# Nanobody mutations against glutaredoxin 2

The target is glutaredoxin 2 from Zetaproteobacteria: MSTTTPLLPHIQMMSRRDCCLCDDAGAVITAAAEQGWCTWESINVEQDKGLLLRYGMDVPVLVSEGEVLFKHRVTAEQLESALLEIADRGREAA

The starting nanobody, numbered sequentially along the chain, is: QVQLQESGGGLVQAGGSLRLSCAASGTDISSADNGWYRQAPGKEREFVAAIFNSGITVYADSVKGRFTISRDNAKNTVYLQMNSLKPEDTAVYYCAVFDGSRSTRELYFYWGQGTQVTVSS

The predicted pose of the binder on its target:
């Protein structure tokens, strides 16, 4: 493990219980993560008033490094494009 | 089919109080999230308060401690109690209802027609 670990975009999906759109977005993100394009986590906003205020009426909300990428729905093509842009910015800033 | 009717607005002096009501028909507010937004002339519509289907309430910082959102499920009505009103609170206030559970793939977000609140100094 002497090589530099690749910097992958990390996606936080803001979600709520019983959310069909969250399930759909999660499937898209899962596919991208399985291809090695990103890491991700699902965050239940109902457990934090600040998150609920900020995202609760818009879930699912895909966020990376504090930036909202998508609200409500995302396609695989849209996500791939956004992930490429994030990766490019990370290389430039580093 | 969903209709939201706001009432209770008007002209009030700074420091005064108003209670806004939002009577809903065509939807059951107890299973939805309910909110109040406001729009002053020349500004974007901004969030004021929400009560989520769980009963949790959230408020914009500018109104916290002065405004209280509540609902009466039996009357299918959402309320906004506004105390210690300031001229900066002058706006058209809109009631909103939306699917808090996202249990279907159809997004909905219903707005009322708005009620004017004017706070004079």
């Amino acid at each position: 493990m002497s090589t530099t670990t690749p910097l992958l975009p990390h996606i936080q999906m803001m979600s709520r219980r019983d959310c069909c759109l969250c399930d759909d977005a999660g499937a898209v993100i899962t596919a991208a993560a399985e291809q090695g394009w990103c890491t991700w986590e699902s965050i239940n906003v109902e457990q934090d008033k600040g998150l609920l205020l900020r995202y609760g009426m818009d879930v699912p909300v895909l966020v990376s490094e504090g930036e909202v990428l998508f609200k409500h729905r995302v396609t695989a093509e849209q996500l791939e494009s956004a992930l490429l842009e994030i990766a490019d910015r990370g290389r430039e800033a580093a | 089919q969903v209709q939201l009717q706001e009432s209770g607005g008007g002209l009030v002096q700074a420091g005064g109080s108003l209670r806004l009501s939002c009577a809903a028909s065509g939807t059951d507010i107890s299973s939805a999230d309910n909110g109040w937004y406001r729009q002053a002339p020349g500004k974007e519509r901004e969030f004021v308060a929400a009560i989520f289907n769980s009963g949790i309430t959230v408020y914009a910082d500018s109104v916290k401690g002065r405004f209280t959102i509540s609902r009466d499920n039996a009357k299918n009505t959402v309320y906004l109690q506004m105390n210690s009103l300031k001229p900066e609170d002058t706006a058209v206030y809109y009631c909103a209802v939306f699917d808090g559970s996202r249990s279907t793939r159809e997004l909905y977000f219903y707005w009322g027609q708005g009620t004017q609140v004017t706070v004079s100094s």

Every structure and binding outcome here comes from prediction, and nothing has been measured.

## N53→I, F98→G and T104→V

With N53→I, F98→G and T104→V, the modelled interaction is much weaker than in the starting nanobody, our baseline. In the baseline, CDR3's F98 rests against target M57, while N53 and T104 only graze target R16 and C20. The mutant has no reliable placement on the target. Stripping the ring from position 98 is a plausible cause, but the mutations cannot be separated.

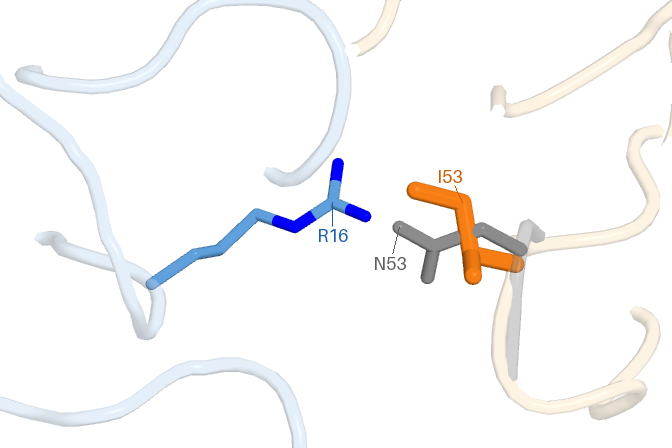
N53→I near target R16, overlaid on the baseline pose, with the old side chain gray, the new one orange and target residues blue. Only one of the repeated predictions is pictured each time, with dashes for its possible hydrogen bonds; the text follows the consensus of the predictions, so the two can differ.

## L107→N

L107→N alone weakens the modelled interaction sharply. This CDR3 leucine lies against target L21 and H72, and with asparagine no convincing complex forms. A polar amide is probably a poor substitute for that hydrophobic contact.

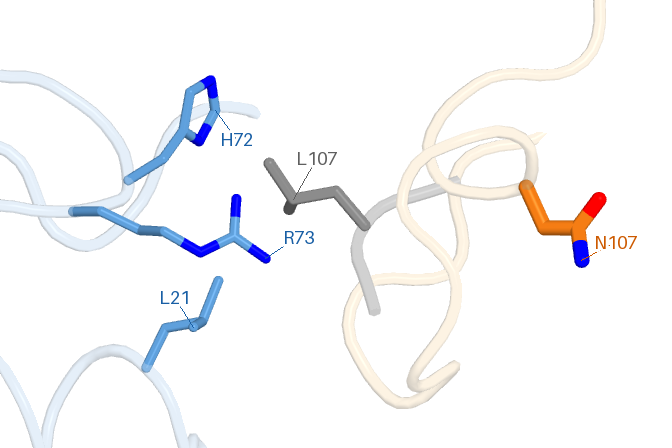
L107→N overlaid on the baseline pose, beside target L21, H72 and R73.

## D33→K, Y59→R and F98→L

Combining D33→K, Y59→R and F98→L also leaves the modelled interaction far weaker, with no dependable pose. CDR1's D33 forms a salt bridge with target R16, so lysine would replace attraction with repulsion. That is my main suspect, although F98 also gives up its ring at target M57, and Y59 lightly touches target L53.

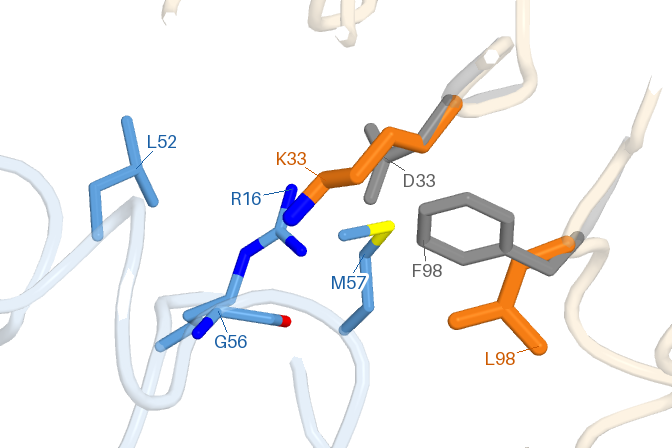
D33→K and F98→L overlaid on the baseline pose, with target R16, L52, G56 and M57.

## I56→G, T57→K and G100→S

The modelled interaction gets much weaker with I56→G, T57→K and G100→S, and the pose becomes uncertain. In the baseline, CDR2's I56 leans on target L52, while T57 and G100 make backbone hydrogen bonds to target K49 and R16. Glycine removes a hydrophobic side chain and lysine brings positive charge toward K49; either could contribute.

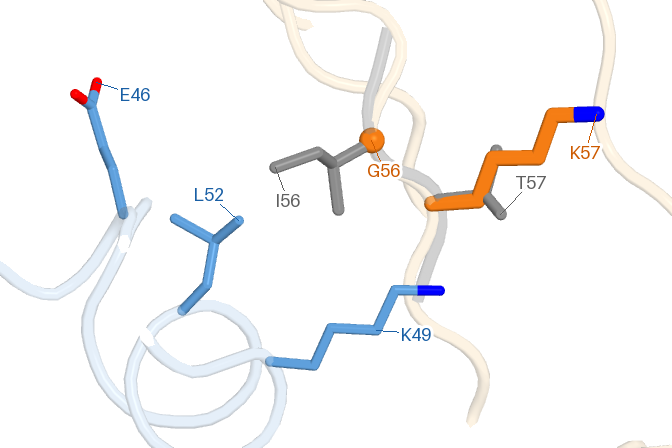
I56→G and T57→K overlaid on the baseline pose, near target E46, K49 and L52.

## T57→N, G100→F and R102→Q

T57→N, G100→F and R102→Q together give a much weaker modelled interaction. Besides altering the residues bonded to target K49 and R16, this design replaces a CDR3 arginine that touches target C19, pairs backbones with C20 and hydrogen-bonds to the backbone of M57 and V59. The shorter glutamine may not reach as far, but without a trustworthy pose that remains a guess.

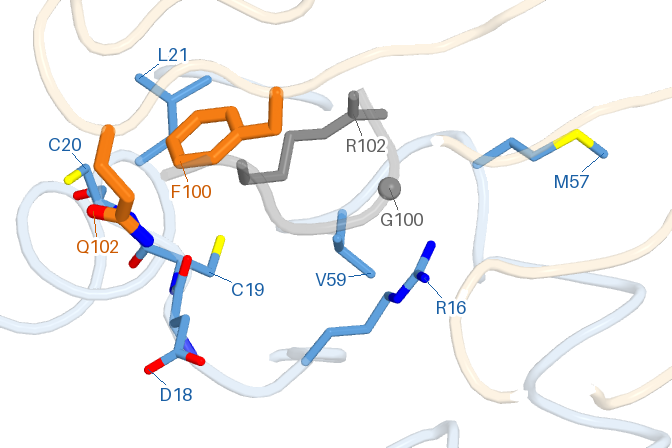
R102→Q and G100→F overlaid on the baseline pose, among target R16, C19, C20, M57 and V59.

## A50→M

A50→M is enough to make the modelled interaction far weaker. This CDR2 alanine just brushes target M57, and the methionine variant cannot be placed with confidence. I suspect there is too little room for a long side chain.

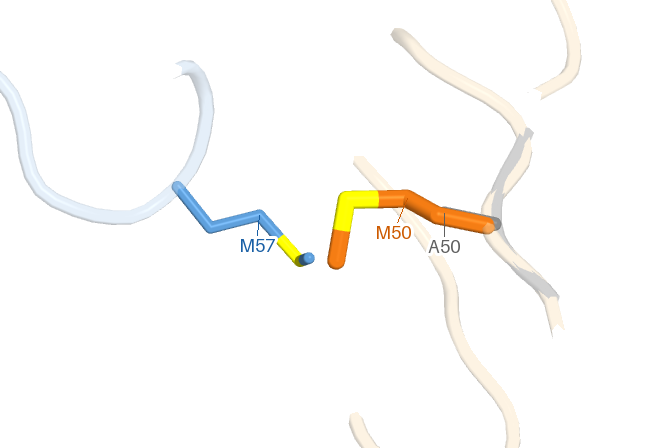
A50→M overlaid on the baseline pose, next to target M57.

## F52→Y and L107→N

Pairing F52→Y with L107→N greatly weakens the modelled interaction, and no clear pose emerges. CDR2's F52 sits among target R16, L52, G56 and M57. Since L107→N does comparable damage alone, we learn little about the added hydroxyl.

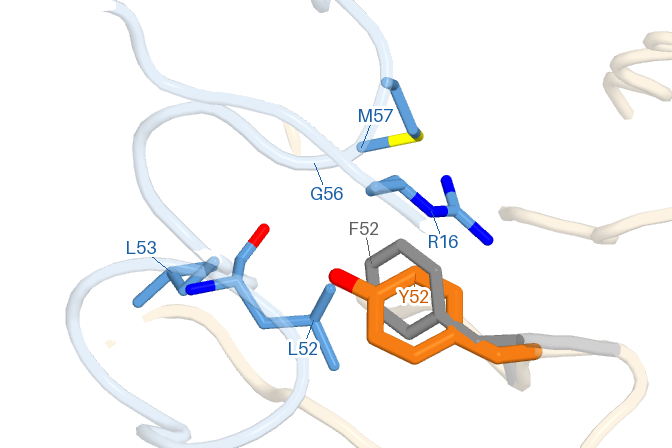
F52→Y overlaid on the baseline pose, with target R16, L52, L53, G56 and M57.

## N53→F

Under N53→F, the modelled interaction weakens greatly and the docking is unreliable. The asparagine makes only glancing contact with target R16, which hardly explains so large a loss. This CDR2 position may be ill-suited to a bulky nonpolar group.

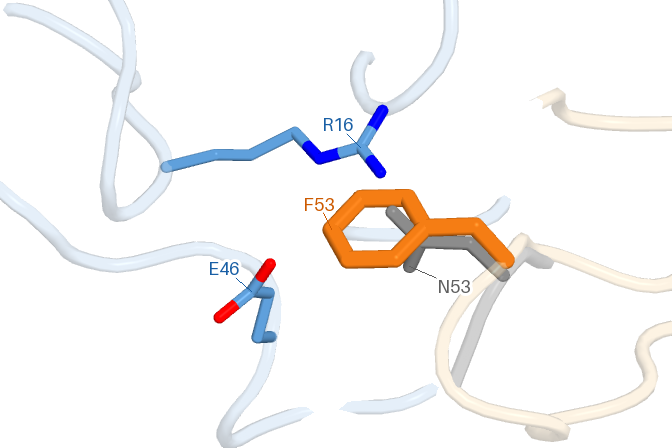
N53→F with target R16 and E46.

## F98→R

F98→R makes the modelled interaction stronger and becomes the baseline. Where phenylalanine simply lies against target M57, arginine contacts both M57 and V59 and hydrogen-bonds to their backbone. Those bonds apparently outweigh the positive charge of nearby target R16. The pose also shifts, so that the nanobody's F109 meets M57 and framework F47 leaves it.

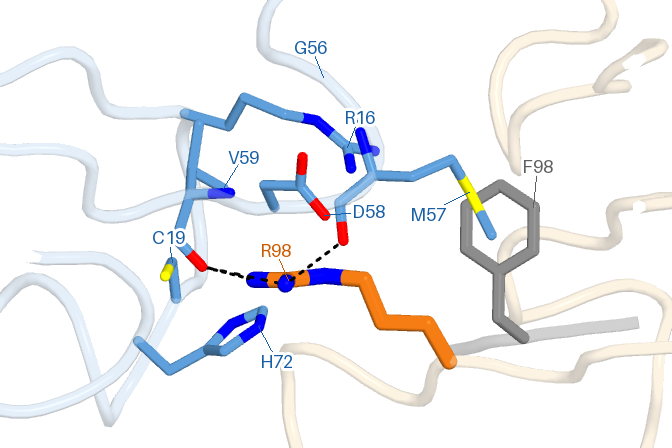
F98→R with target R16, C19, G56, M57, D58, V59 and H72.

## F109→W

Against the new baseline, F109→W gives a far weaker modelled interaction and no credible pose. CDR3's F109 now lies against target M57, where the larger indole may not fit.

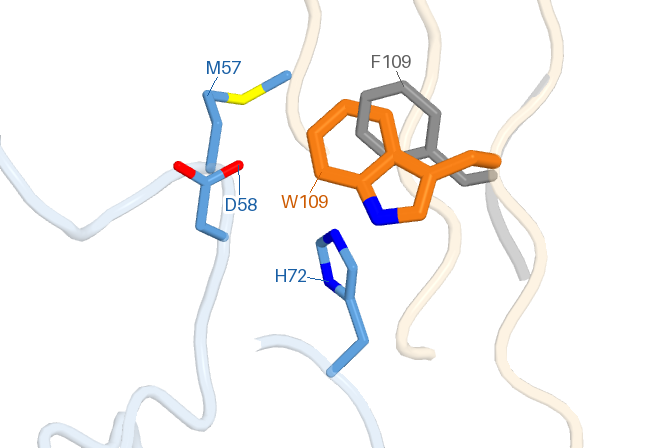
F109→W overlaid on the baseline pose, near target M57, D58 and H72.

## R98→W

The modelled interaction is much weaker with R98→W, and the complex is poorly defined. Tryptophan relieves the charge conflict with target R16, but it is bulky and unlikely to reproduce arginine's bonds to the M57 and V59 backbone. Flexible reach with a hydrogen-bond donor at the tip seems more useful here than aromatic area.

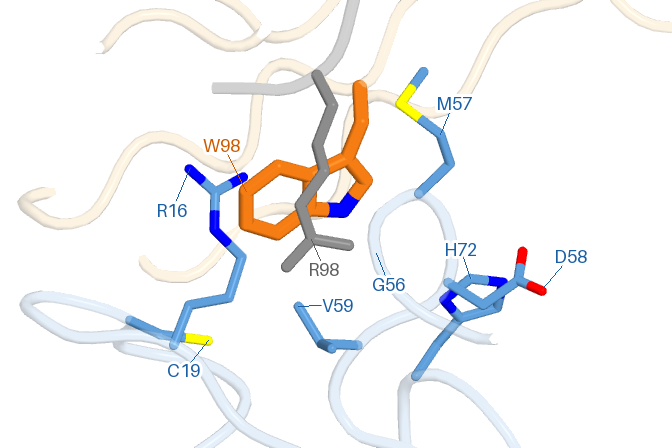
R98→W with target R16, C19, G56, M57, D58, V59 and H72.

## I56→L, G100→Q and R105→H

I56→L, G100→Q and R105→H strengthen the modelled interaction, and all are carried forward. L56 keeps the contact with target L52 and adds E46. Glycine 100 by now only skims target C20, whereas glutamine presses against it and hydrogen-bonds to the backbone of D18 and C20.

In CDR3, H105 trades arginine's salt bridge with target D24 for a hydrogen bond. It keeps the C20 contact and the backbone bond to target R73, while removing a like charge from beside R73. The nanobody's R98 loses its packing against target V59. Each mutation has a plausible benefit, but none is tested alone.

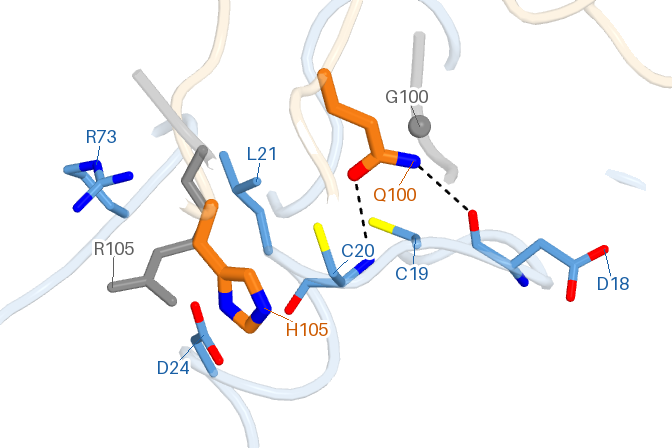
R105→H and G100→Q with target D18, C19, C20, L21, D24 and R73.

## D33→I and V58→Y

With D33→I and V58→Y, the modelled interaction becomes far weaker and the pose is unresolved. Isoleucine cannot keep the salt bridge to target R16. Tyrosine may also crowd target L52 and L53, against which CDR2's compact V58 fits.

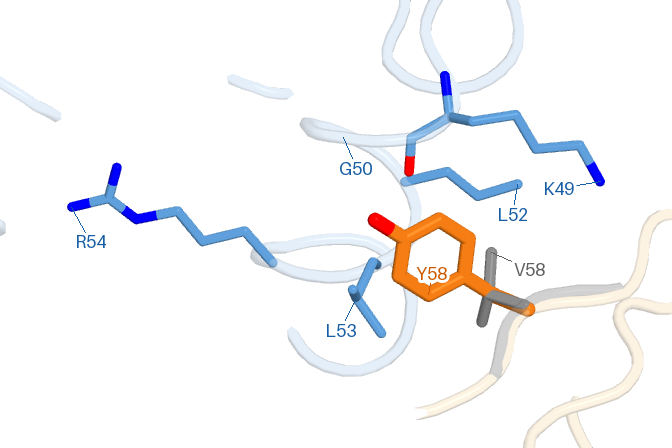
V58→Y overlaid on the baseline pose, near target K49, G50, L52, L53 and R54.

## F52→Y, L56→I and Q100→D

F52→Y, L56→I and Q100→D weaken the modelled interaction considerably. Y52 retains phenylalanine's contacts and even adds a hydrogen bond to the backbone of target L52. However, I56 loses target E46, and D100 touches C20 and L21 without glutamine's backbone bonds. Elsewhere, the nanobody's R98 regains target V59, but N53 loses a hydrogen bond to R16 and F109 leaves H72. Position 100 is a reasonable suspect, since a charged aspartate cannot donate hydrogen bonds as glutamine does.

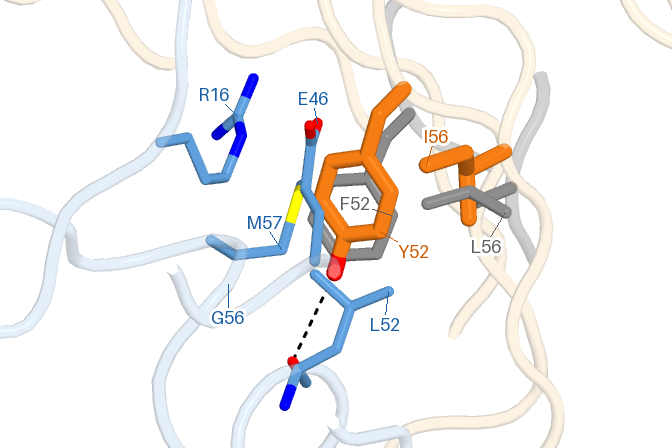
F52→Y and L56→I with target R16, E46, L52, G56 and M57.

## D33→S, F52→L and R98→N

A much weaker modelled interaction follows D33→S, F52→L and R98→N, with no settled pose. Serine gives up the charge pairing with target R16, leucine offers less surface, and asparagine probably falls short of the M57 and V59 backbone. All act around the same patch, so their effects are entangled.

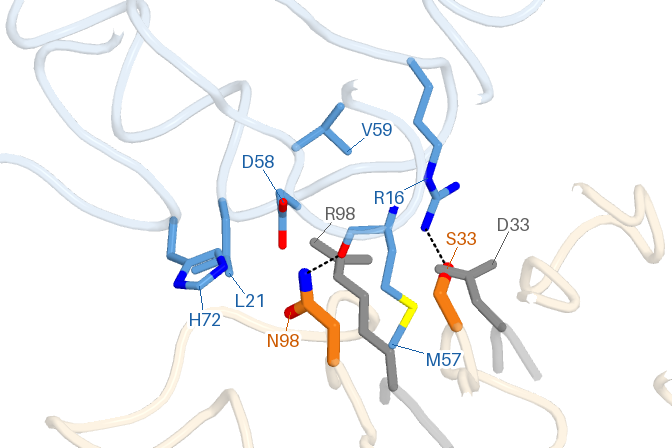
R98→N and D33→S with target R16, L21, M57, D58, V59 and H72.

## F52→L and L107→D

F52→L with L107→D leaves the modelled interaction much weaker. The new leucine keeps target R16 and M57 but loses L52 and G56. D107 finds no stable partner in place of target L21 and H72, echoing the asparagine result. The nanobody's T57 also loses its bond to target K49, and H105 lets go of C20 and its D24 hydrogen bond. Added contacts from nanobody D33, R98 and Q100 evidently do not compensate.

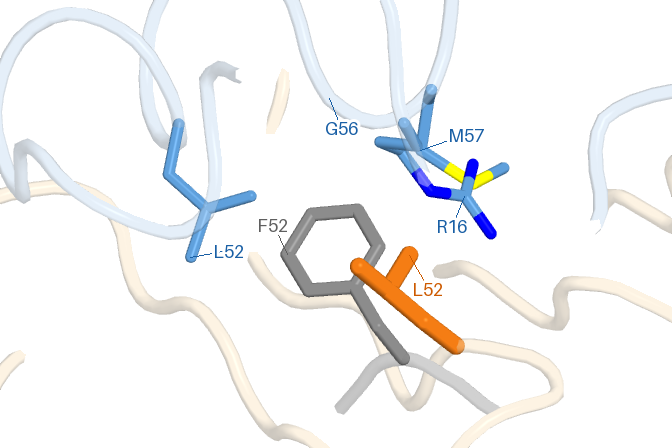
F52→L with target R16, L52, G56 and M57.

## D33→N and R102→K

Substituting D33→N and R102→K makes the modelled interaction far weaker and the placement doubtful. In this baseline, R102 only grazes target D18 and C20, and lysine preserves its charge. Asparagine preserves the shape of D33 but not its salt bridge to target R16, which makes it the likelier cause, though it is not isolated.

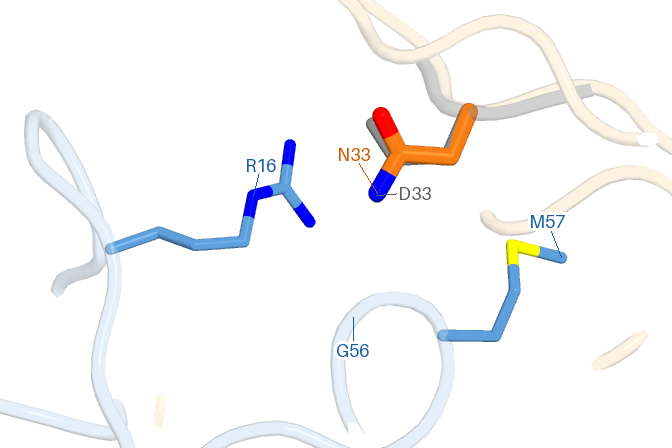
D33→N overlaid on the baseline pose, with target R16, G56 and M57.

## G35→P and D99→Y

The modelled interaction gets stronger with G35→P and D99→Y, and both join the baseline. At the end of CDR1, proline turns glycine's faint touch on target M57 into real packing. Position 99 has no persistent target contact before or after, so any effect there is presumably indirect.

The nanobody's D33 now also meets M57, while A50 withdraws from it. Q100 moves a backbone bond from target D18 to L21 and rests against L21, which L107 leaves. A snugger fit around M57 could explain the gain, but proline cannot be credited alone.

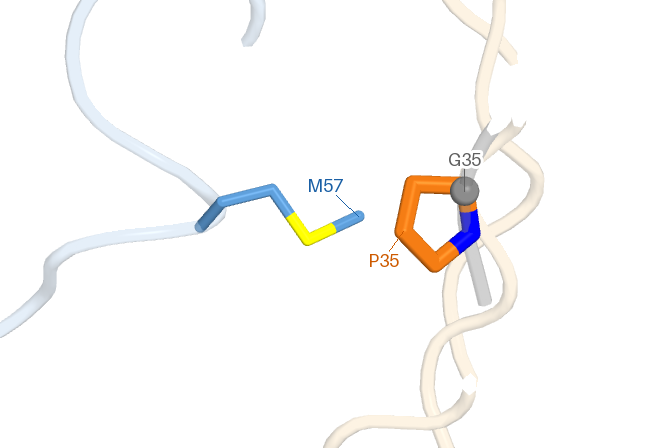
G35→P beside target M57.

## R98→K

R98→K leaves the modelled interaction essentially unchanged, so the baseline keeps arginine. Lysine preserves the packing and backbone bond at target M57, loses the V59 bond and gains a salt bridge with target D58. The nanobody's Q100 takes up a bond to the V59 backbone, so the exchanges seem to balance.

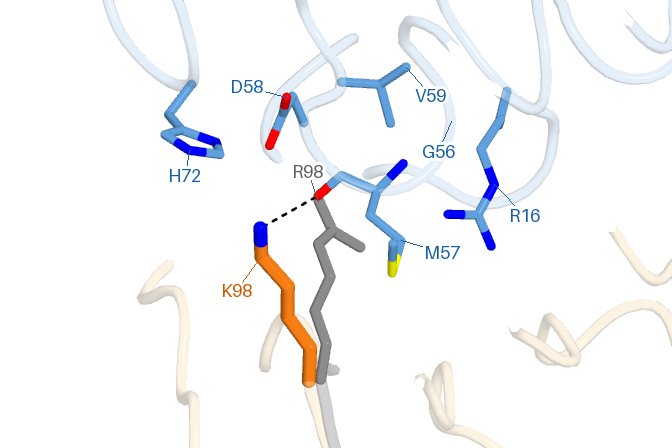
R98→K with target R16, G56, M57, D58, V59 and H72.

## The resulting nanobody

The best design carries G35→P, I56→L, F98→R, D99→Y, G100→Q and R105→H. Its modelled interaction is much stronger than the starting nanobody's, and its interface is confidently predicted.

Its sequence is: QVQLQESGGGLVQAGGSLRLSCAASGTDISSADNPWYRQAPGKEREFVAAIFNSGLTVYADSVKGRFTISRDNAKNTVYLQMNSLKPEDTAVYYCAVRYQSRSTHELYFYWGQGTQVTVSS

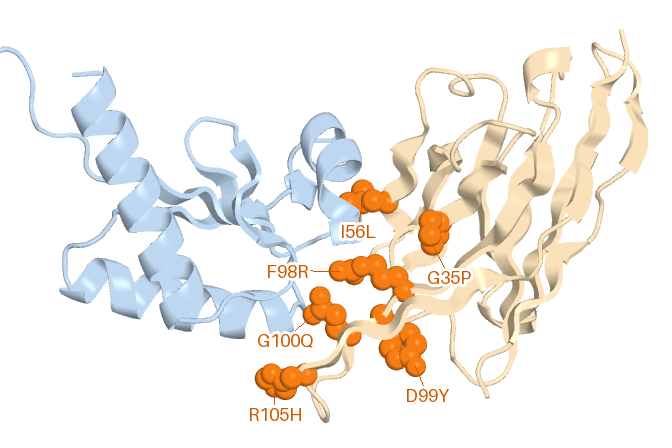
The whole final complex, with the target pale blue, the nanobody pale orange and side chains that differ from the start as orange spheres.

## What this target wants

The predictions favor a close fit around target M57, supplied by nanobody D33, P35, F52 and R98. The clearest gain is a long, positive hydrogen-bond donor at 98, either arginine or lysine, reaching the target backbone. They also favor an acid at 33 opposite target R16, although every replacement there comes with other mutations.

At target L52 and L53, the favored partners are hydrophobic: nanobody F47, F52, L56 and V58. Beside them, N53 hydrogen-bonds to target R16, and T57 makes a backbone bond to K49.

Along CDR3, the predictions favor mostly polar side chains. Q100 bonds to the backbone of target C20 and L21, R102 forms salt bridges with D18 and D23, H105 bonds to D24 and R73, and E106 pairs with R73. Position 107, against target H72, does best as leucine.

The predictions argue against a polar residue at 107 and against extra bulk, specifically methionine at 50, phenylalanine at 53 and tryptophan at 98 or 109. Less certainly, they discourage shrinking F52 or putting an acid at 100.